Q: How does a nanobody hold on to a patch that mixes acidic and basic side chains with nonpolar ones and exposed backbone? That is the problem posed by this site on a histone deacetylase from Actinomycetes.

The target is: MTVERVWYAAYGSNLFEKRFTYYRAGGNPPGTPRLYGGFRDPTPPARNCPLSLPGCVYFAGQSPVWSGGVAFYAHRPPPGWPVGAAARGYLLTVGQFSDLMAQEMHRQPGHGPVFDPEEVVRRGSLHLGDGHYETLWHVDDVDGIPVLTFTAPDSPLTVDLTKPSARYLSMLAGGLGESHGWPPDRILHYLSDLPGVRDFWDPEELRTVVDGRSLTGQSPDRPQPSNGPSR

The starting nanobody is: QVQLVESGGGLVQPGGSLRLSCVDSRSIGVIIIRNWYRQAPGKERELVAALISGYEPEYADSVKGRFTISRDNAKNTVYLQMRDLKPEDTAVYYCNLRDPLDPEPGPWGQGTQVTVSS

Co-folded model of the target and the binder:
């Protein structure tokens, strides 16, 4: 049977469904000059669910949108890196997955890579180009459907780690709470150990970002965070 | 909670073969590291084989070349194919499924007894 659907494993800002929806439906996220074209088929994913990937998330590169390092996935992390990556699975068609990749590479929908999901499964990975998100990985199956993700072609051993911004980490923290139901302390433990975060972030500053992601916008007439941001 | 059912153990002569199975009836939405352990009488539980998607399987030195771990994704089943069995392989064999994001190992099942008679 031809593979027509795949799980997209999102390990970065698309952990937060509202952020993913700009890739799906199009639009201009607040605070960014970028206009997203959306998928050619903007039908919402029939399913989404939390996933645990066997590799590791790390932060590298430099994003004008996020003003800092962004997330990449190492399926075979080097020694000394943590093992385990939190992701959110979205059940997509192959065409929707291609449109997602197109937008990650700043191309229009319909101008994404053409790939065969069965080839990715057979090979374990498929190098489609030298772009930061043009190497596909088959990371496992869920309900008999391949779980795919995309990342950089670079070896993690040679990558220059960079500091992700507070705004980007806040988006990841929100997505982890939404997708995995994690309390702030577990989110903090996860993010604190990741390469790029563990190298450049002070733990107390990171706690402030994680604690503030869900509570800092509650009331403008309160001088301090409401409803237990210290938690 | 993970529901593990190990099977396929039994009595076998030295040099014989067995295939162990482990069925996980609850697996939707989690990618899991899959292990086989064994425990001989009076000894500690030891890792025998580990399977992580995208890695080569790992084996204890005492079983390399004789044991093979594999999975059937459609059936949520992990196998341990054991060949050239020896008396020192006699043990209760347990499968163990780990979420790499959970620092605690999951609960253990009843296991399946493998006995290699002299």
């Amino acid at each position: 049977m031809t593979v027509e659907r795949v799980w997209y494993a999102a390990y970065g800002s698309n952990l937060f469904e509202k952020r993913f929806t700009y890739y799906r439906a199009g639009g201009n996220p607040p605070g960014t000059p970028r206009l997203y074209g959306g998928f050619r088929d903007p039908t919402p994913p029939a399913r989404n669910c939390p996933l645990s990937l066997p590799g590791c998330v790390y932060f590298a590169g430099q994003s004008p949108v996020w003003s800092g390092g962004v997330a990449f996935y190492a399926h075979r992390p080097p020694p000394g890196w943590p093992v385990g990556a939190a992701a959110r699975g979205y059940l997509l068609t192959v065409g929707q997955f291609s449109d997602l990749m197109a937008q990650e590479m700043h191309r229009q929908p319909g101008h994404g890579p053409v790939f065969d999901p069965e080839e990715v499964v057979r090979r374990g990975s498929l190098h489609l180009g030298d772009g930061h998100y043009e190497t596909l990985w088959h990371v496992d199956d869920v309900d008999g459907i391949p779980v795919l993700t995309f990342t950089a072609p670079d070896s993690p051993l040679t990558v220059d780690l960079t500091k992700p911004s507070a705004r980007y980490l806040s988006m990841l923290a929100g997505g982890l709470g939404e997708s995995h139901g994690w309390p702030p302390d577990r989110i903090l433990h996860y993010l604190s150990d990741l390469p790029g975060v563990r190298d450049f972030w002070d733990p107390e500053e990171l706690r402030t970002v994680v604690d503030g992601r869900s509570l800092t916008g509650q009331s403008p007439d309160r001088p301090q965070p409401s409803n237990g941001p210290s938690r | 909670q993970v529901q593990l059912v190990e099977s396929g153990g039994g009595l076998v002569q030295p040099g014989g073969s067995l295939r162990l199975s482990c069925v996980d009836s609850r697996s939707i939405g989690v990618i899991i590291i899959r292990n086989w352990y064994r425990q001989a009488p009076g000894k500690e539980r030891e890792l025998v084989a580990a399977l992580i998607s995208g890695y080569e399987p790992e084996y204890a030195d005492s079983v390399k070349g004789r044991f093979t771990i594999s999975r059937d994704n459609a059936k949520n089943t992990v196998y341990l194919q054991m060949r050239d069995l020896k008396p020192e392989d006699t043990a209760v064999y347990y499968c163990n499924l780990r979420d790499p994001l959970d620092p605690e190992p999951g609960p253990w099942g009843q296991g399946t007894q493998v006995t290699v008679s002299s």

A: A structure prediction model supplies every structure and outcome here, so they are plausible guesses rather than measurements. Residues are numbered sequentially along each chain, not by an antibody scheme, and every swap is in the binder.

Q: What happens in the first trial, with Tyr55Phe in CDR2 and Leu101Gly in CDR3?

A: The pair is predicted to weaken binding. Binder Tyr55 hydrogen-bonds to the backbone of target His75 and rests against target Arg76. Binder Leu101 nestles among the target's Ser52, Gly84, Ala85, Ala86, Trp182 and Tyr190, with a backbone hydrogen bond to its Arg186. The variant cannot be placed confidently, and either the missing hydroxyl or the missing leucine side chain could be responsible.

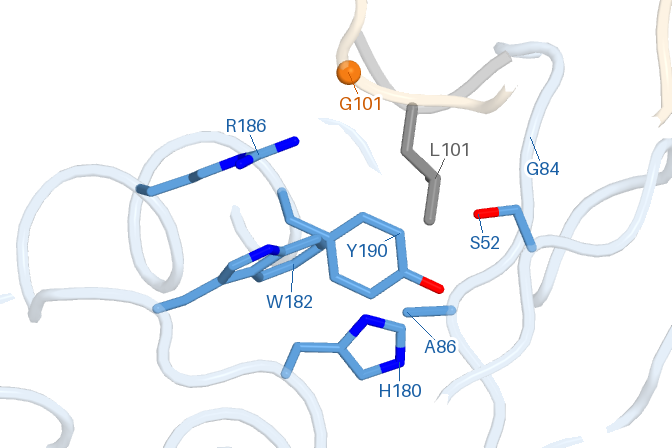
Leu101Gly is laid onto the earlier pose near target Trp182 and Tyr190, with the old side chain gray, the new residue orange and target residues blue. The close-ups each come from a single predicted structure, whose polar contacts are dashed; the description keeps to bonds found in a majority of the models.

Q: What about Ile28Pro in CDR1 with Ile52Arg in CDR2?

A: This is predicted to be neutral, so the starting design stays. Binder Ile28 only grazes target Arg47 and Asp143, and proline makes no lasting contact. Binder Arg52 lies against target Pro54 as isoleucine does, perhaps using the nonpolar stretch of its side chain.

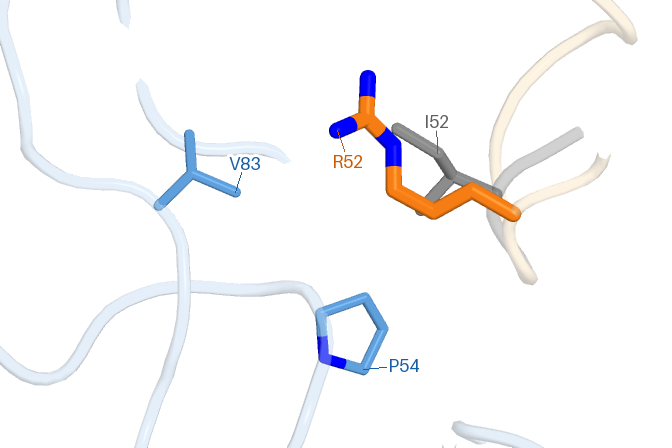
Ile52Arg is shown with target Pro54 and Val83.

Q: And Asp99Trp with Leu101Ala, both in CDR3?

A: That variant is expected to be a weaker binder, and it has no reliable placement. Binder Asp99 hydrogen-bonds to target Ser52, a role that bulky tryptophan may not fill, while alanine probably reaches less of the surface that leucine covers. The trial cannot separate these effects.

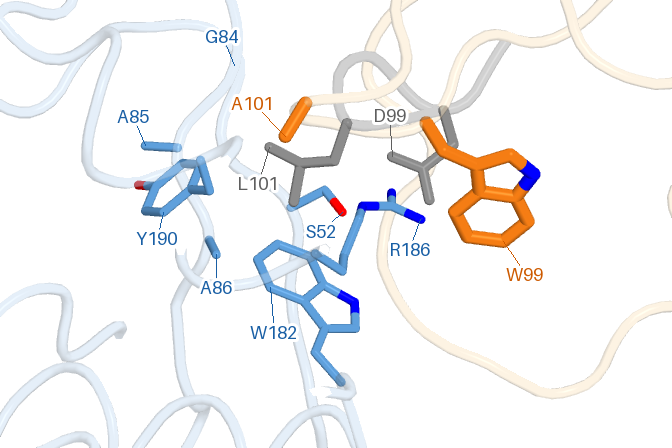
Asp99Trp and Leu101Ala appear with target Ser52, Trp182 and Tyr190.

Q: How does Leu101Phe fare alone?

A: It is predicted to be deleterious. Leucine's packing beside target Trp182 and Tyr190 gives way to an uncertain arrangement. Phenylalanine is also hydrophobic, which suggests that size and shape matter here, with a branched side chain fitting better than a flat ring.

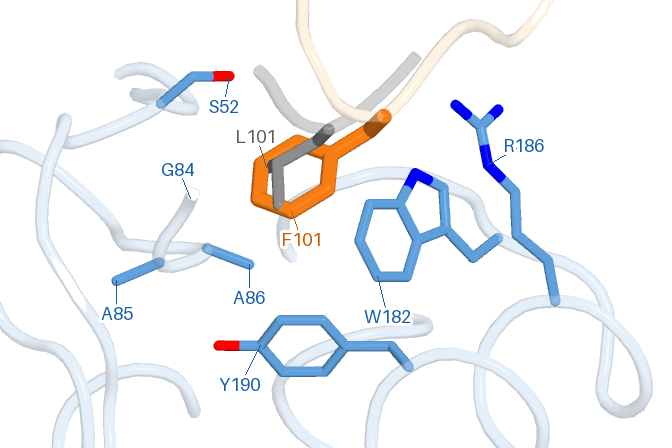
Leu101Phe is drawn with target Ala86, Trp182 and Tyr190.

Q: What does Arg34Ala in CDR1 do?

A: It is predicted to weaken binding. Binder Arg34 forms a salt bridge with target Asp140, as does framework Arg71. Alanine has no charge to offer, which may be why no confident complex emerges.

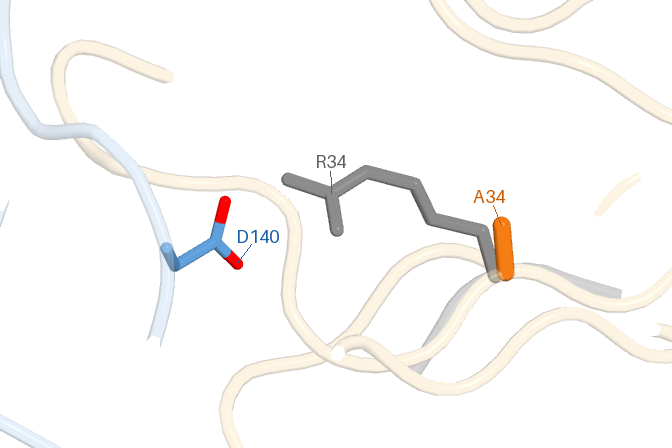
Arg34Ala is laid onto the earlier pose beside target Asp140.

Q: And Gly29Val, in the same loop?

A: That swap is predicted to be neutral and is not kept. Glycine brushes target Cys49, Pro50, Leu51 and Val142, while valine finds no steady partner. Nearby contacts shift, perhaps cancelling out: binder Ile32 takes over from Ile52 against target Pro54, and binder Ser53 hydrogen-bonds to target Asp140 instead of the Val139 backbone.

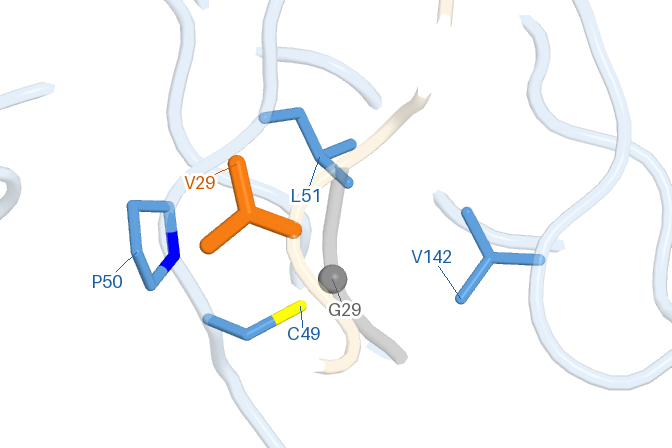
Gly29Val is shown with target Cys49, Pro50, Leu51 and Val142.

Q: What if Leu101Phe comes with Asp102Gly?

A: The result is expected to be a weaker binder. Binder Asp102 only skims target Arg186, and the variant's contacts are too uncertain to read. Any flexibility that glycine adds to CDR3 apparently fails to make up for replacing the leucine.

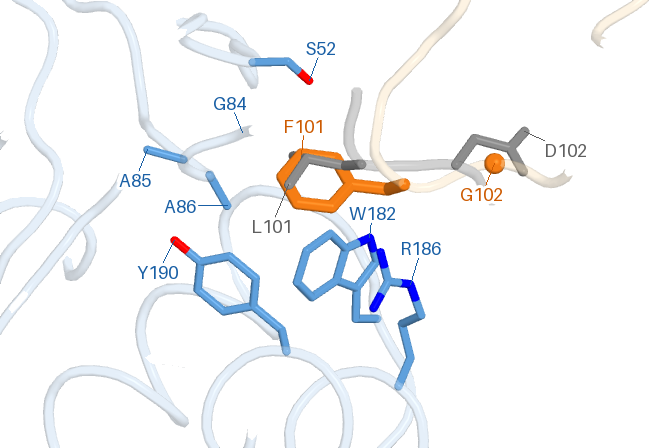
Leu101Phe and Asp102Gly appear with target Trp182, Arg186 and Tyr190.

Q: What does Tyr55His do?

A: It is predicted to strengthen binding greatly, and this becomes the best design so far. Histidine keeps the hydrogen bond to the target's His75 backbone and the contact with its Arg76, and also packs against His75. Elsewhere, binder Ile31 gains target Pro54 and Val142, while binder Pro100 trades target Gly84 for Leu53. The smaller polar ring may let the loops settle closer.

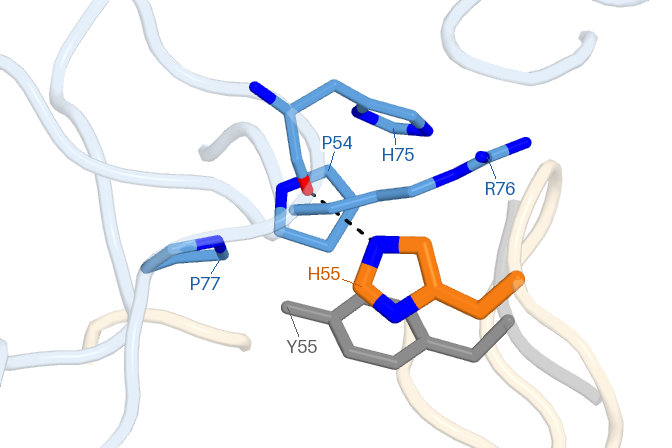
Tyr55His is drawn with target Pro54, His75, Arg76 and Pro77.

Q: On that design, how do Ser53Asp in CDR2 and Pro100Ser in CDR3 fare?

A: They are predicted to be strongly deleterious, leaving no dependable placement. Binder Ser53 hydrogen-bonds to target His75 and the Val139 backbone and touches target Asp140, which could repel an aspartate. Binder Pro100 lies against target Ser52, Leu53 and Pro54, where serine would offer less rigidity and nonpolar surface. Either swap could be the cause.

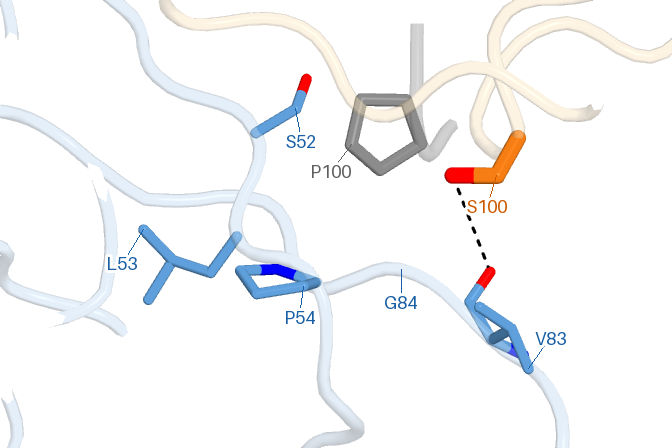
Pro100Ser is shown with target Ser52, Leu53 and Pro54.

Q: What about Asp99Ser by itself?

A: This is expected to be a much weaker binder. Serine still hydrogen-bonds to target Ser52, so the local contact does not explain the result. The losses lie farther away: binder Ile31 leaves target Val142, binder Ile52 leaves target Pro54, and binder Ser53 loses its backbone bond to target His75.

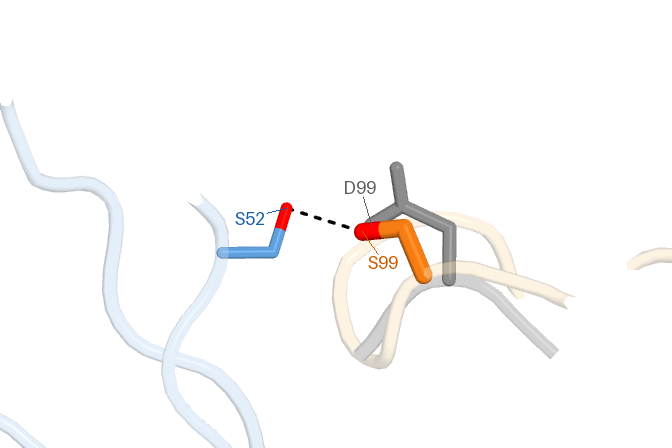
Asp99Ser appears beside target Ser52.

Q: And Gly29Tyr with Ile31Gly, in CDR1?

A: Together they are predicted to weaken binding greatly. In the best design so far, binder Gly29 makes a backbone hydrogen bond to target Asp143, and binder Ile31 covers target Pro54, Asp140, Val142 and Val147. Tyrosine holds no stable contact, and the new glycine offers only a backbone bond to Asp140. Binder Val30 picks up target Leu51 and Val142, but apparently does not compensate.

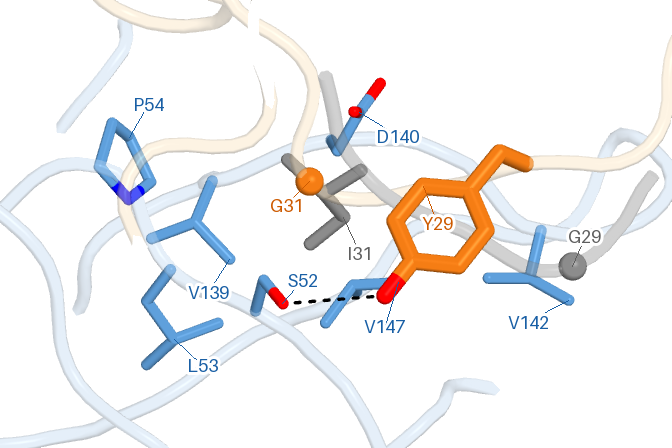
Gly29Tyr and Ile31Gly are drawn with target Pro54, Asp140, Val142 and Val147.

Q: What comes of Gly54Arg with His55Arg, in CDR2?

A: The pair is predicted to be beneficial, and both swaps are carried forward. Binder Gly54 has only a backbone bond to target Arg76. Arginine there reaches across target His75, His138 and Val139, hydrogen-bonding to His138 and the target's Val121 backbone. Binder Arg55 bonds to the backbone of target Pro54 and His75 and lies along target Arg76 and Pro77. Long hydrogen-bond donors seem to suit this exposed backbone, though neither swap can take the credit alone.

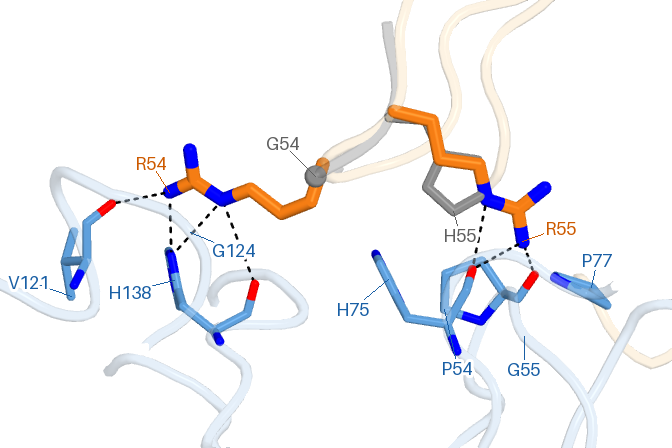
Gly54Arg and His55Arg are shown with target His75, Pro77, Val121 and His138.

Q: How about Ile52Val with Arg54Leu?

A: That combination is predicted to be deleterious and is dropped. Valine still touches target Pro54. Leucine keeps the packing against target His138 and Val139 but cannot make arginine's side-chain hydrogen bonds, and binder Ser53 loses its backbone bond to target His75. These polar losses are a plausible cause, although the smaller valine may contribute.

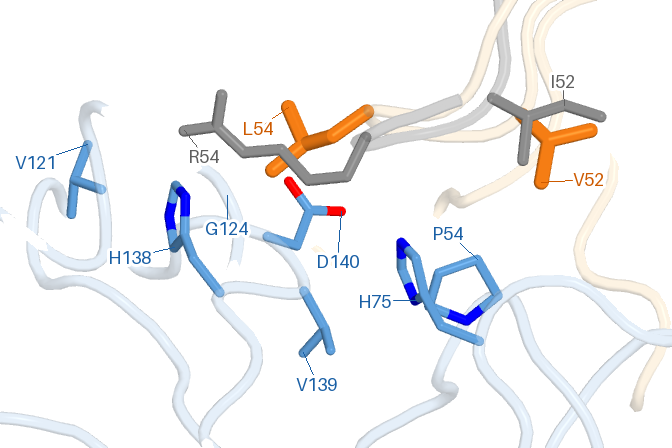
Ile52Val and Arg54Leu appear with target Pro54, Val121, His138 and Val139.

Q: And Ile28Phe with Ser53Pro?

A: This is expected to be a stronger binder, and both swaps are kept. Binder Phe28 just brushes target Asp143, whereas isoleucine has no steady partner. Binder Pro53 gives up serine's bond to the target's Val139 backbone, keeps the contacts with target His75 and Asp140, and adds packing against target Pro54. Binder Leu101 loses its backbone bond to target Arg186. Proline may stiffen CDR2 in a useful shape, but its effect is not isolated.

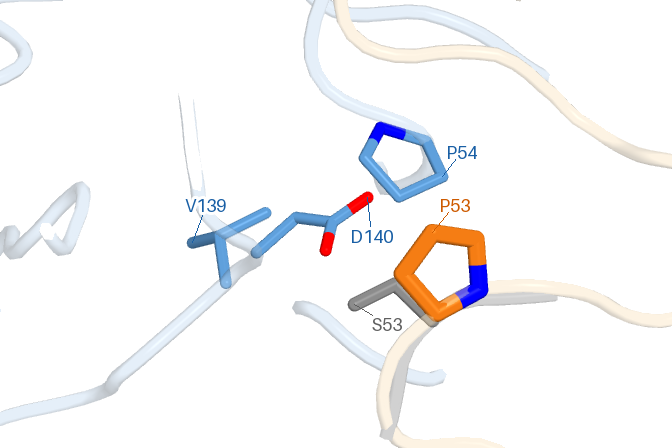
Ser53Pro is drawn with target Pro54, Val139 and Asp140.

Q: Which design is best overall?

A: The one carrying Ile28Phe, Ser53Pro, Gly54Arg and Tyr55Arg, which is expected to be a much stronger binder than the start and has a confidently predicted interface.

Its sequence is: QVQLVESGGGLVQPGGSLRLSCVDSRSFGVIIIRNWYRQAPGKERELVAALIPRREPEYADSVKGRFTISRDNAKNTVYLQMRDLKPEDTAVYYCNLRDPLDPEPGPWGQGTQVTVSS

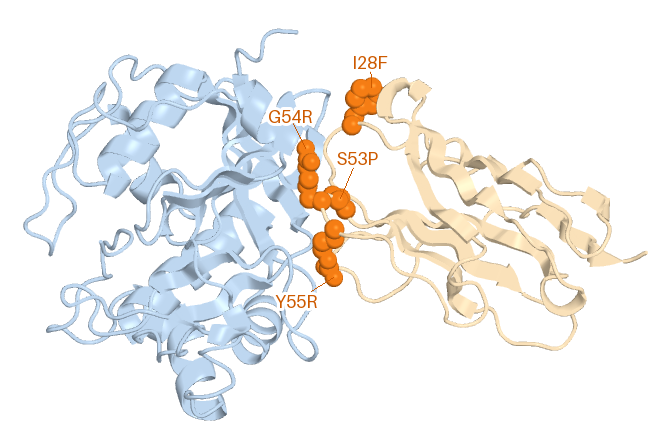
The whole final complex shows the target in pale blue and the binder in pale orange, with side chains that differ from the start as orange spheres.

Q: So what does this target want from a binder?

A: The predictions favor well-fitted nonpolar side chains: binder Leu101 beside target Trp182 and Tyr190, binder Ile31 over target Val142 and Val147, and binder Ile52, Pro53 and Pro100 around target Pro54. They also favor long hydrogen-bond donors at binder positions 54 and 55, facing the target's His138 and His75 region, and aspartate at binder position 99. Target Asp140 appears to want positive charge nearby. Binder Arg71 supplies it, and Arg34 seems worth keeping, although its salt bridge is absent from the final model.

They disfavor phenylalanine at binder position 101, serine at 99 and alanine at 34. With less certainty, because those swaps come in pairs, they also argue against shrinking binder Leu101 or Ile31, putting an acid at position 53, or making position 54 purely nonpolar.